Student: The target is a DUF6906 domain-containing protein, or possibly one domain of it: MHQKKGVRRIKNGKNPTLKQKMFMRSQGLRPENWLVIKDTANTMEVVSRASLHKVGGKPVIRKLKK

The starting binder is an antibody Fv: VH: QVQLQQSGPELEKPGASVKISCKASGYTFAFYIMNWVKQSHGKSLEWIGLIIPLFDTPSYNQKFRGKATLTVDKSSSTAYMDLLSLTSEDSAVYFCARQGDGEIGYDYWGSGTPVTVSS VL: DIELTQSPAIMSASPGEKVTMTCSASSSVDYIHWYQQKSGTSPKRWIYDTNKLASGVPGRFSGSGSGNSYSLTISSVEAEDDATYYCQQNDYYSRTFGSGTKVEIK

Structure prediction before any mutation:
């Protein structure tokens, strides 16, 4: 069940807004390499763009605490 | 030319507070993350925290929560760090450091502000 | 926190020698940044993103590594290279510096 929700969020990953880009940079990430899959008051979940394009590879996800 | 000019040396007694300034010039202040770093005994470097000036949003190293407060004044392109309840362990040189454009390292460092806490 | 262990803590070299210093991370990191600090001055960005030289850094400097193991190499040291070199990582939950490698030129 949770795996199904996770796959749907990854599939619906979005380009970060300016605020999200600045937060990613503050957390040591390069915003051009990541898509936002969930953004709440407490956390942001992001997926590596490169990992989404690899055949047979698994998405690389990071969960950033605010 | 990017420059980060810090306020001068501070000499304080235990229990006091200090406010250190870091005035930025040569770039658009609001769009670059400002970090603060403590250097003890001319060697050990510790990250204190950062602030995102555009959104006035600080983030702290857990070790410095309650010790340091980070603020900005965008109209004067100045970042501030308040150090509270000073002890001798707070004696160090404090640097502001700008996070570089498109990278996660620090591309420009301030002049440094020595803080000496003596009884 | 990710600990960065720099080795050696102090090294001596004569002009023209090749020197290599290391930065070992307790957990895998994506990038290591290097700063040069001369006595009484602020650190300067030296090598960023593991292997990219900052503007004005001489070509005798190089950086390499991945995962847990990184290095800074000076192919032929010069007197002006007398300084302390710090590595840094800036991962999303942890931001740490190594303890430094002091290079003394004879």
């Amino acid at each position: 069940m949770h795996q199904k929700k996770g796959v749907r969020r990854i599939k619906n990953g979005k380009n970060p807004t300016l605020k999200q880009k600045m937060f990613m940079r503050s957390q040591g990430l390069r915003p051009e390499n990541w898509l936002v899959i969930k953004d709440t008051a407490n956390t942001m979940e992001v997926v590596s763009r490169a990992s989404l394009h690899k055949v047979g590879g698994k998405p690389v996800i990071r969960k950033l605490k605010k | 030319q990017v420059q980060l000019q810090q306020s001068g040396p501070e000499l304080e007694k235990p229990g006091a507070s200090v406010k250190i300034s870091c005035k930025a010039s040569g770039y658009t202040f609001a769009f670059y993350i400002m970090n603060w770093v403590k250097q003890s005994h001319g060697k050990s470097l510790e990250w204190i925290g950062l602030i995102i000036p555009l959104f006035d949003t600080p983030s702290y190293n857990q070790k410095f929560r309650g010790k340091a407060t980070l603020t900005v004044d965008k109209s004067s392109s100045t970042a501030y760090m308040d150090l509270l309840s000073l002890t001798s362990e707070d004696s160090a040189v404090y640097f502001c450091a700008r996070q570089g454009d498109g990278e996660i390292g620090y591309d420009y460092w301030g002049s440094g502000t020595p803080v000496t806490v003596s009884s | 926190d990710i600990e960065l262990t720099q080795s050696p803590a102090i090294m001596s070299a004569s002009p023209g020698e090749k020197v290599t210093m290391t930065c070992s991370a307790s957990s895998s990191v994506d990038y290591i940044h290097w700063y040069q600090q001369k006595s009484g001055t602020s650190p300067k960005r030296w090598i960023y993103d593991t292997n990219k030289l900052a503007s004005g850094v001489p070509g005798r400097f190089s950086g390499s590594g991945s995962g847990n193991s990184y290095s800074l190499t000076i192919s032929s040291v010069e007197a002006e290279d007398d300084a302390t070199y710090y590595c840094q990582q800036n991962d999303y939950y942890s931001r740490t510096f190594g303890s430094g490698t002091k290079v003394e030129i004879k």

Where do they meet?

Tutor: Mainly on a target helix carrying L18, K19, M22, F23, R25, S26 and Q27, the following loop of G28, L29 and R30, and R62 on a strand. Every structure and binding outcome here is a computational estimate, with nothing measured. Numbering runs sequentially along each chain, and residues without a heavy-chain or light-chain label are the target's. Each variant is made from the best design so far, the reference, and compared with it.

Student: What does heavy-chain F55E + Q99D do? The CDR-H2 phenylalanine rests against K19 and M22, and the CDR-H3 glutamine hydrogen-bonds to the R25 backbone.

Tutor: The pair is predicted to diminish binding sharply, and no reliable pose emerges. Acids might seem suited to so basic a target, but aspartate is shorter than glutamine and cannot donate a side-chain hydrogen bond, while glutamate puts charge beside a methionine. Either could be responsible.

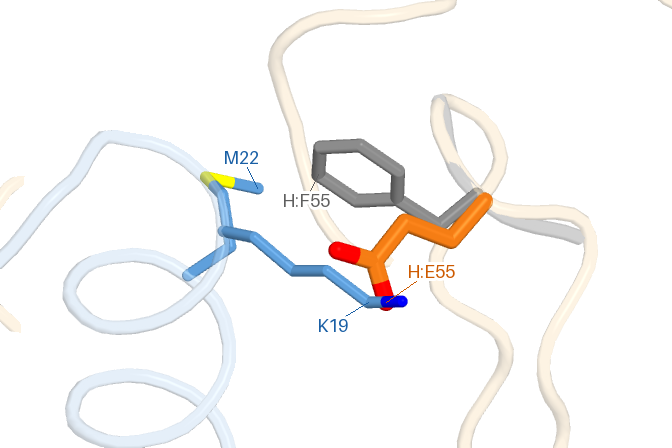
Heavy-chain F55E is overlaid on the reference pose, with the old side chain gray, the new one orange and target K19 and M22 blue. In every panel, a dashed line is a polar contact in that particular model; some don't hold up in repeat predictions, and the text doesn't count them.

Student: And light-chain D91V? That CDR-L3 aspartate only grazes Q27 and R62.

Tutor: Predicted affinity is lower, and the complex has no dependable pose. The aspartate may offer a favorable charge near R62 or support its own loop, but such faint contacts don't settle it.

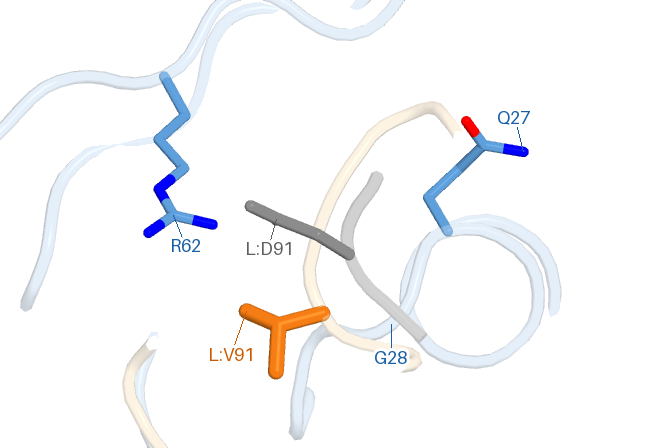
Light-chain D91V is overlaid on the reference pose beside target Q27, G28 and R62.

Student: Heavy-chain L54, in CDR-H2, lies against L18. What about L54F?

Tutor: It is far inferior by the score, with no trustworthy placement on the target. Both residues are hydrophobic, so shape probably matters: a rigid ring may not fit where leucine does.

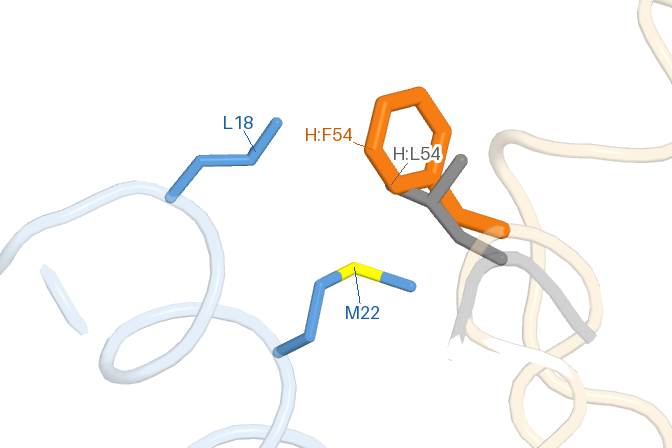
Heavy-chain L54F is shown with target L18 and M22.

Student: How about heavy-chain L54W + D101N, changing that same leucine and a CDR-H3 aspartate that brushes R25?

Tutor: Predicted affinity falls steeply, and again the pose is uncertain. Tryptophan is bulkier still, which fits the idea of limited room by L18, though the lost aspartate charge could contribute.

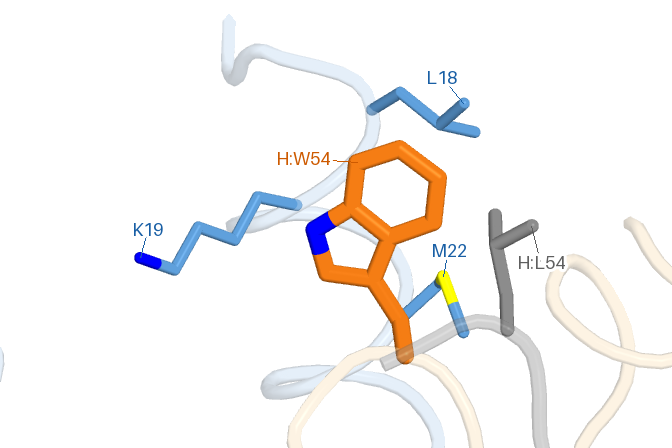
Heavy-chain L54W is shown with target L18, K19 and M22.

Student: What happens with heavy-chain G102K + light-chain N90S? The CDR-H3 glycine skims R25, R30 and E32, and the CDR-L3 asparagine skims Q27 and G28.

Tutor: This is predicted to boost binding, so it becomes the reference, with both changes carried forward. The lysine only grazes R30 and the serine G28, so direct contacts don't explain the gain. The loops may settle differently, but neither change can be credited alone.

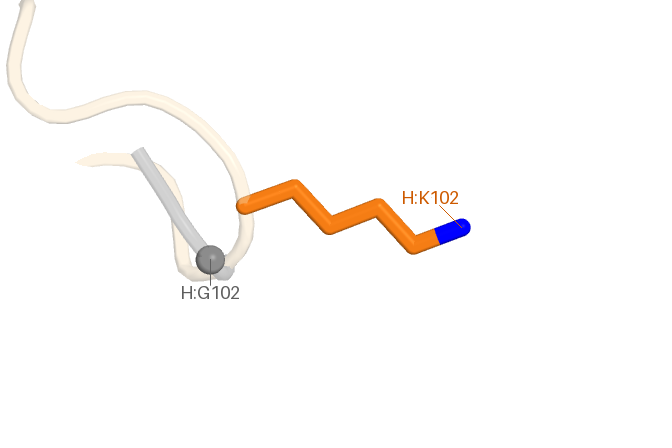
Heavy-chain G102K is shown, with no target residue near enough to draw.

Student: Consider heavy-chain D101R + light-chain Y31Q. The aspartate still brushes R25, and the CDR-L1 tyrosine leans on R30.

Tutor: The variant is inferior by the score. The new arginine hydrogen-bonds to R25 through its backbone, but brings positive charge close to that residue's own. The glutamine keeps no stable target contact. Repulsion and lost ring packing are both plausible costs.

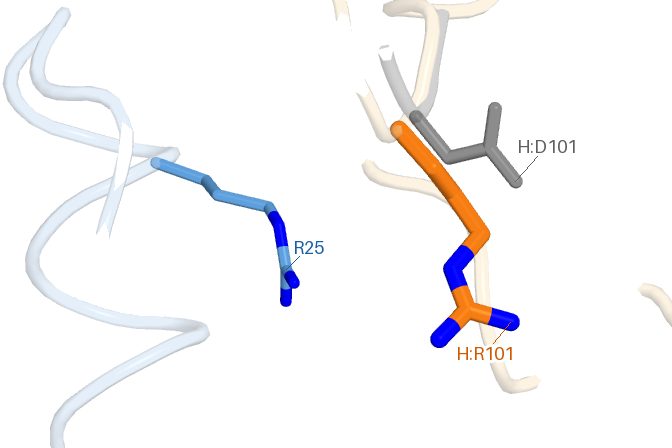
Heavy-chain D101R is shown with target R25.

Student: And light-chain Y31V + Y93D? The first tyrosine meets R30, while the second, in CDR-L3, sits against Q27 in this reference.

Tutor: Predicted affinity is much lower, and no convincing pose remains. Two broad rings give way to short side chains, probably removing packing at both places.

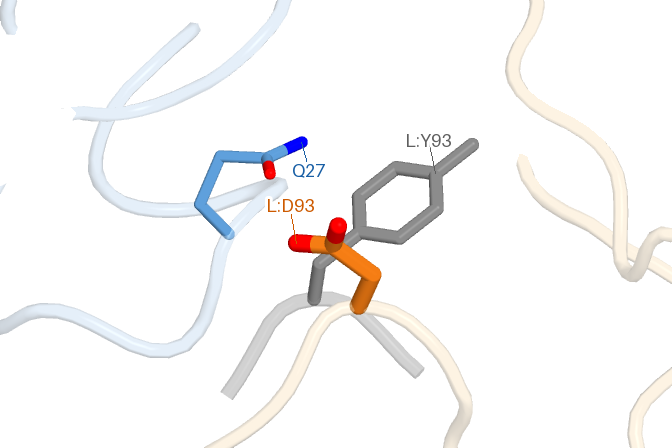
Light-chain Y93D is shown with target Q27.

Student: What about heavy-chain F55S by itself, replacing the ring against K19 and M22?

Tutor: Predicted binding is about the same, so the reference stays. The serine makes no lasting contact, and heavy-chain I104 loses its packing on G28. However, heavy-chain F31 now meets L18, and the heavy-chain E103 backbone hydrogen-bonds to R30, which may compensate. The ring looks dispensable here, so its loss alone may not explain the earlier heavy-chain F55E + Q99D result.

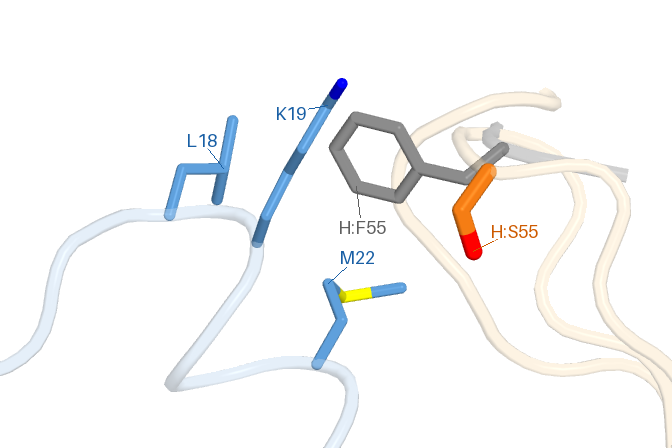
Heavy-chain F55S is shown with target L18, K19 and M22.

Student: How does light-chain Y31L fare, with only the tyrosine on R30 changed?

Tutor: It is predicted to diminish binding. Leucine hardly reaches R30. A flat aromatic ring can lie along an arginine and attract its positive charge, which leucine, valine and glutamine cannot do in the same way. That would fit all three replacements, though only this one is isolated.

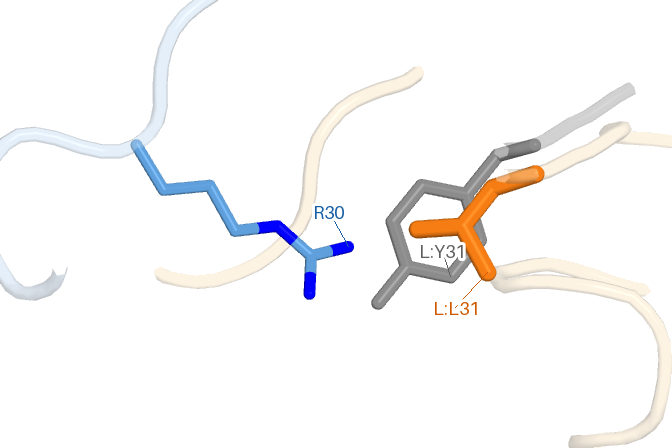
Light-chain Y31L is shown with target R30.

Student: Heavy-chain E103, in CDR-H3, makes only glancing contact with R30. What does E103T do?

Tutor: The score is essentially unchanged. Threonine touches R30 just as lightly, suggesting that the glutamate's charge contributes little despite the nearby arginine.

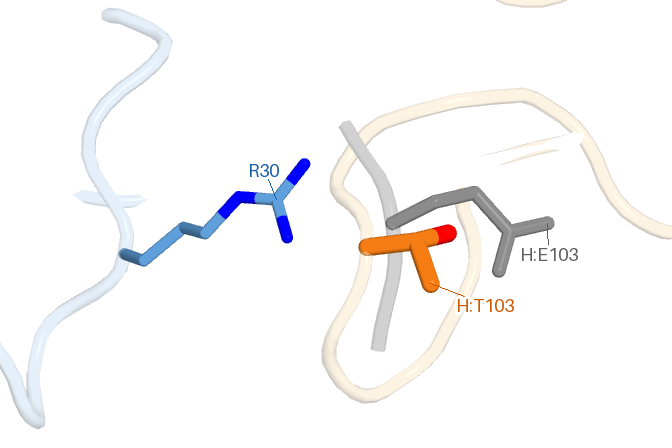
Heavy-chain E103T is shown with target R30.

Student: And light-chain Y92S, where the CDR-L3 tyrosine rests on R62?

Tutor: Predicted affinity holds level, and the tyrosine is kept. Serine gives up the R62 packing and only skims Q27 and G28. In this reference, the ring's contact seems to add little.

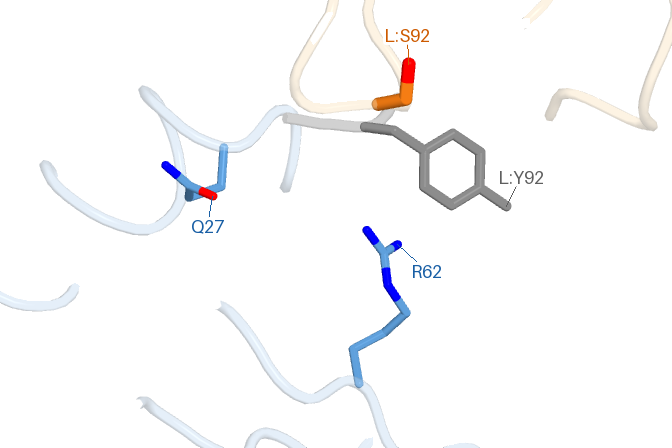
Light-chain Y92S is shown with target Q27 and R62.

Student: What of its neighbor, light-chain Y93L? That tyrosine lies against Q27.

Tutor: This variant is superior by the score and becomes the reference. Leucine keeps the packing on Q27, and its backbone now hydrogen-bonds to the Q27 backbone. The smaller hydrophobic side chain may let the loop sit close enough for that bond.

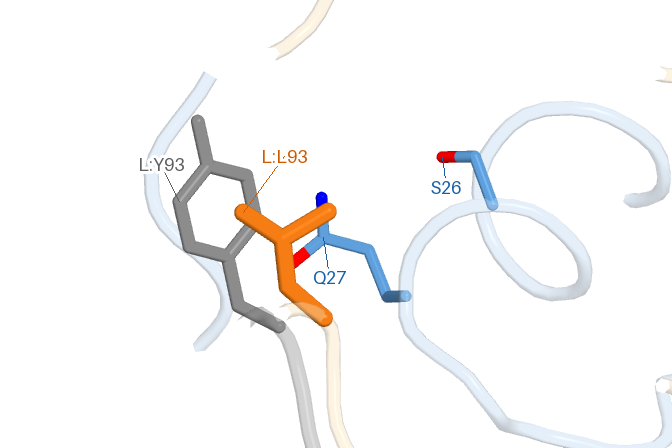
Light-chain Y93L is shown with target S26 and Q27.

Student: Heavy-chain I104, in CDR-H3, now nestles against R25, G28 and R30. How about I104L?

Tutor: There is no real change in predicted binding, so isoleucine stays. Leucine keeps those contacts and adds L29, while heavy-chain D101 loses a backbone hydrogen bond it makes to R25 in this reference. The gain and loss may cancel.

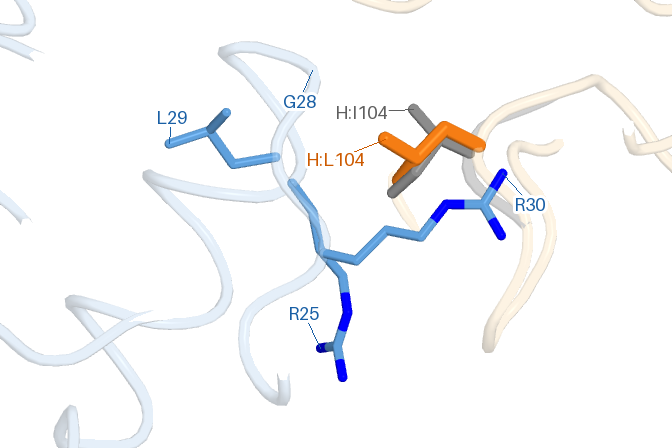
Heavy-chain I104L is shown with target R25, G28, L29 and R30.

Student: What about heavy-chain F31L + E103T? The CDR-H1 phenylalanine just brushes M22, as the glutamate does R30.

Tutor: The variant is comparable by the score and isn't kept. Both new residues make the same faint contacts. Elsewhere, heavy-chain I104 picks up L29 and heavy-chain I33 loses its packing on M22. Both changed positions seem peripheral.

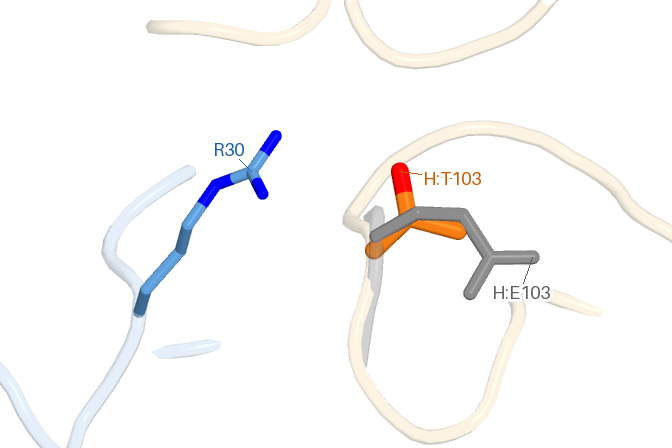
Heavy-chain E103T is shown beside target R30.

Student: Suppose light-chain Y92S is made in the present reference, where the tyrosine still rests on R62?

Tutor: This time predicted affinity is lower. Serine merely grazes Q27, G28 and R62. The same change was neutral before light-chain Y93L, so the ring may matter more once its neighbor is smaller. A substitution tolerated in one design need not be tolerated in another.

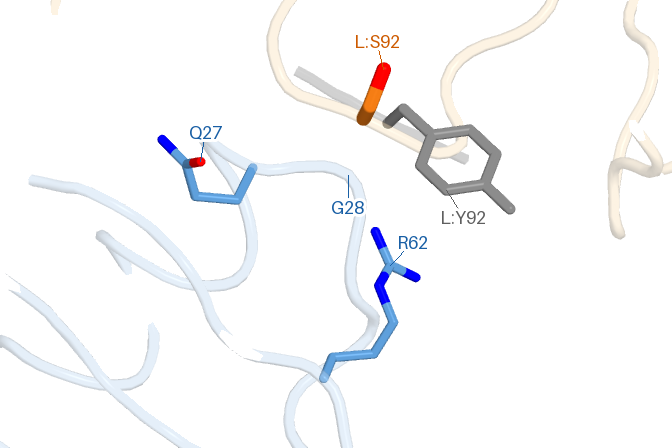
Light-chain Y92S is shown with target Q27, G28 and R62.

Student: And heavy-chain Q99K + E103N? The glutamine bonds to the R25 backbone, and the glutamate is at the fringe of R30.

Tutor: Together they are predicted to diminish binding greatly, leaving no reliable pose. Since heavy-chain position 103 accepts threonine, suspicion falls on the lysine, which replaces a neutral hydrogen-bonding group with positive charge near R25. Both variants that replace this glutamine fare badly, but neither isolates it.

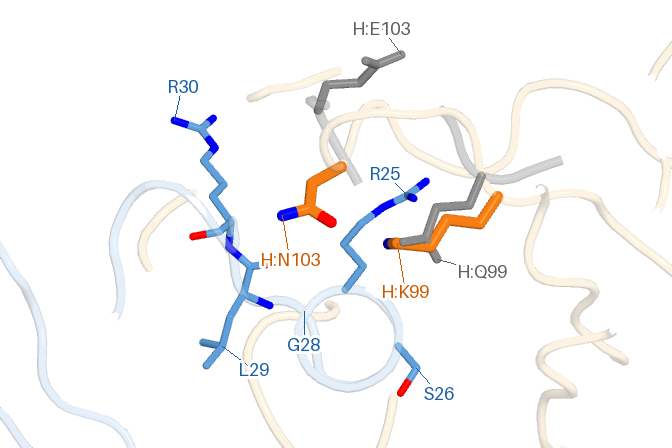
Heavy-chain Q99K + E103N is shown with target R25, S26, G28, L29 and R30.

Student: What does heavy-chain F31V + light-chain D91Y do? The phenylalanine skims M22, and the aspartate lightly touches Q27, G28, L29 and R62.

Tutor: It is markedly inferior by the score. The valine grazes L18 and M22, and the new tyrosine Q27, G28 and R62. Light-chain Y31 gains a hydrogen bond to the G28 backbone, but light-chain L93 loses its bond to Q27 and heavy-chain I104 its packing on R25. Given the earlier light-chain D91V result, losing the aspartate may disturb CDR-L3, though the heavy-chain change could share the blame.

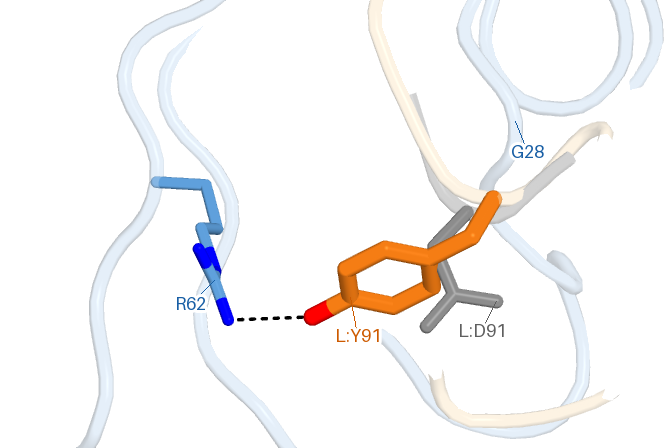
Light-chain D91Y is shown with target G28 and R62.

Student: How about heavy-chain I104Q + light-chain L93Y? The isoleucine lies against R25, G28 and R30, and the leucine has its packing and backbone bond with Q27.

Tutor: Predicted affinity drops. Glutamine trades the packing for a hydrogen bond to the L29 backbone, and the restored tyrosine hardly touches Q27. Undoing an earlier gain could account for the result, so the glutamine's own effect is unclear.

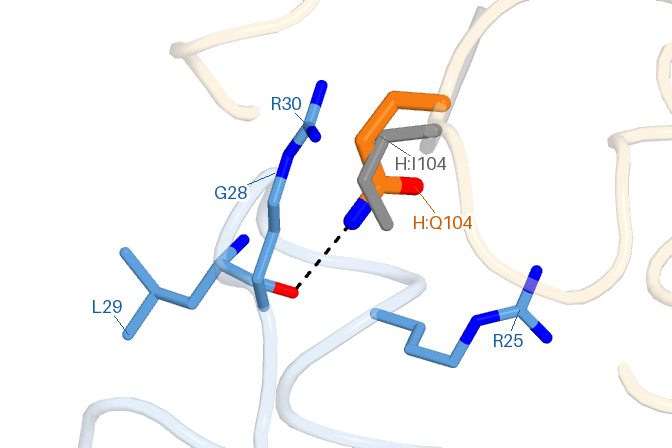
Heavy-chain I104Q is shown with target R25, G28, L29 and R30.

Student: Which design comes out best overall?

Tutor: The one carrying heavy-chain G102K and light-chain N90S + Y93L. It is far superior to the start by the score, although its predicted interface is only moderately confident.

Its sequence is: VH: QVQLQQSGPELEKPGASVKISCKASGYTFAFYIMNWVKQSHGKSLEWIGLIIPLFDTPSYNQKFRGKATLTVDKSSSTAYMDLLSLTSEDSAVYFCARQGDKEIGYDYWGSGTPVTVSS VL: DIELTQSPAIMSASPGEKVTMTCSASSSVDYIHWYQQKSGTSPKRWIYDTNKLASGVPGRFSGSGSGNSYSLTISSVEAEDDATYYCQQSDYLSRTFGSGTKVEIK

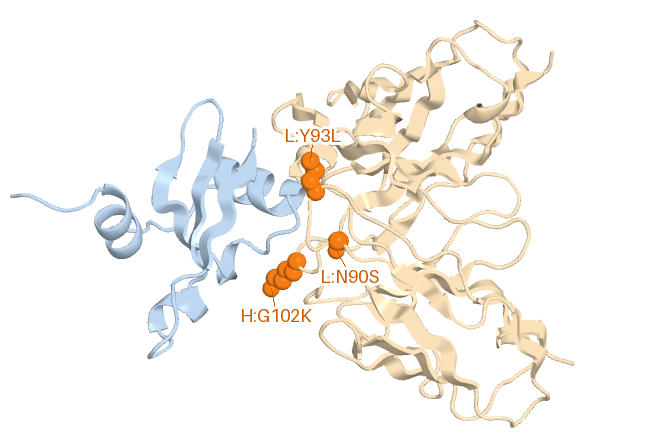
The whole final complex is shown with the target pale blue, the binder pale orange and the side chains that differ from the start as orange spheres.

Student: So what does this target want from a binder?

Tutor: The predictions favor hydrophobic packing along the helix, with heavy-chain L54 on L18 and heavy-chain I33, L50 and I52 together covering M22, R25 and S26, though those three are never varied. Hydrogen bonds anchor the helix's end: heavy-chain Q99 and light-chain R95 and L93 reach the target backbone from R25 to Q27, and the heavy-chain D101 backbone bonds to R25. Leucine is preferred to tyrosine at light-chain 93, and either isoleucine or leucine suits heavy-chain 104, against the target loop.

For the target's arginines, the predictions favor light-chain Y31 on R30 and, in the final design, light-chain Y92 on R62. Light-chain D49, also never varied, forms a salt bridge with R30. Heavy-chain K102 and light-chain S90 are favored as a pair, while heavy-chain 31, 55 and 103 tolerate some substitutions.

The predictions argue against aromatic bulk at heavy-chain 54, removing those two light-chain tyrosines, or replacing light-chain D91 despite its faint contacts. Less certainly, since the evidence comes from paired changes, they disfavor either charge at heavy-chain 99 and added positive charge beside R25.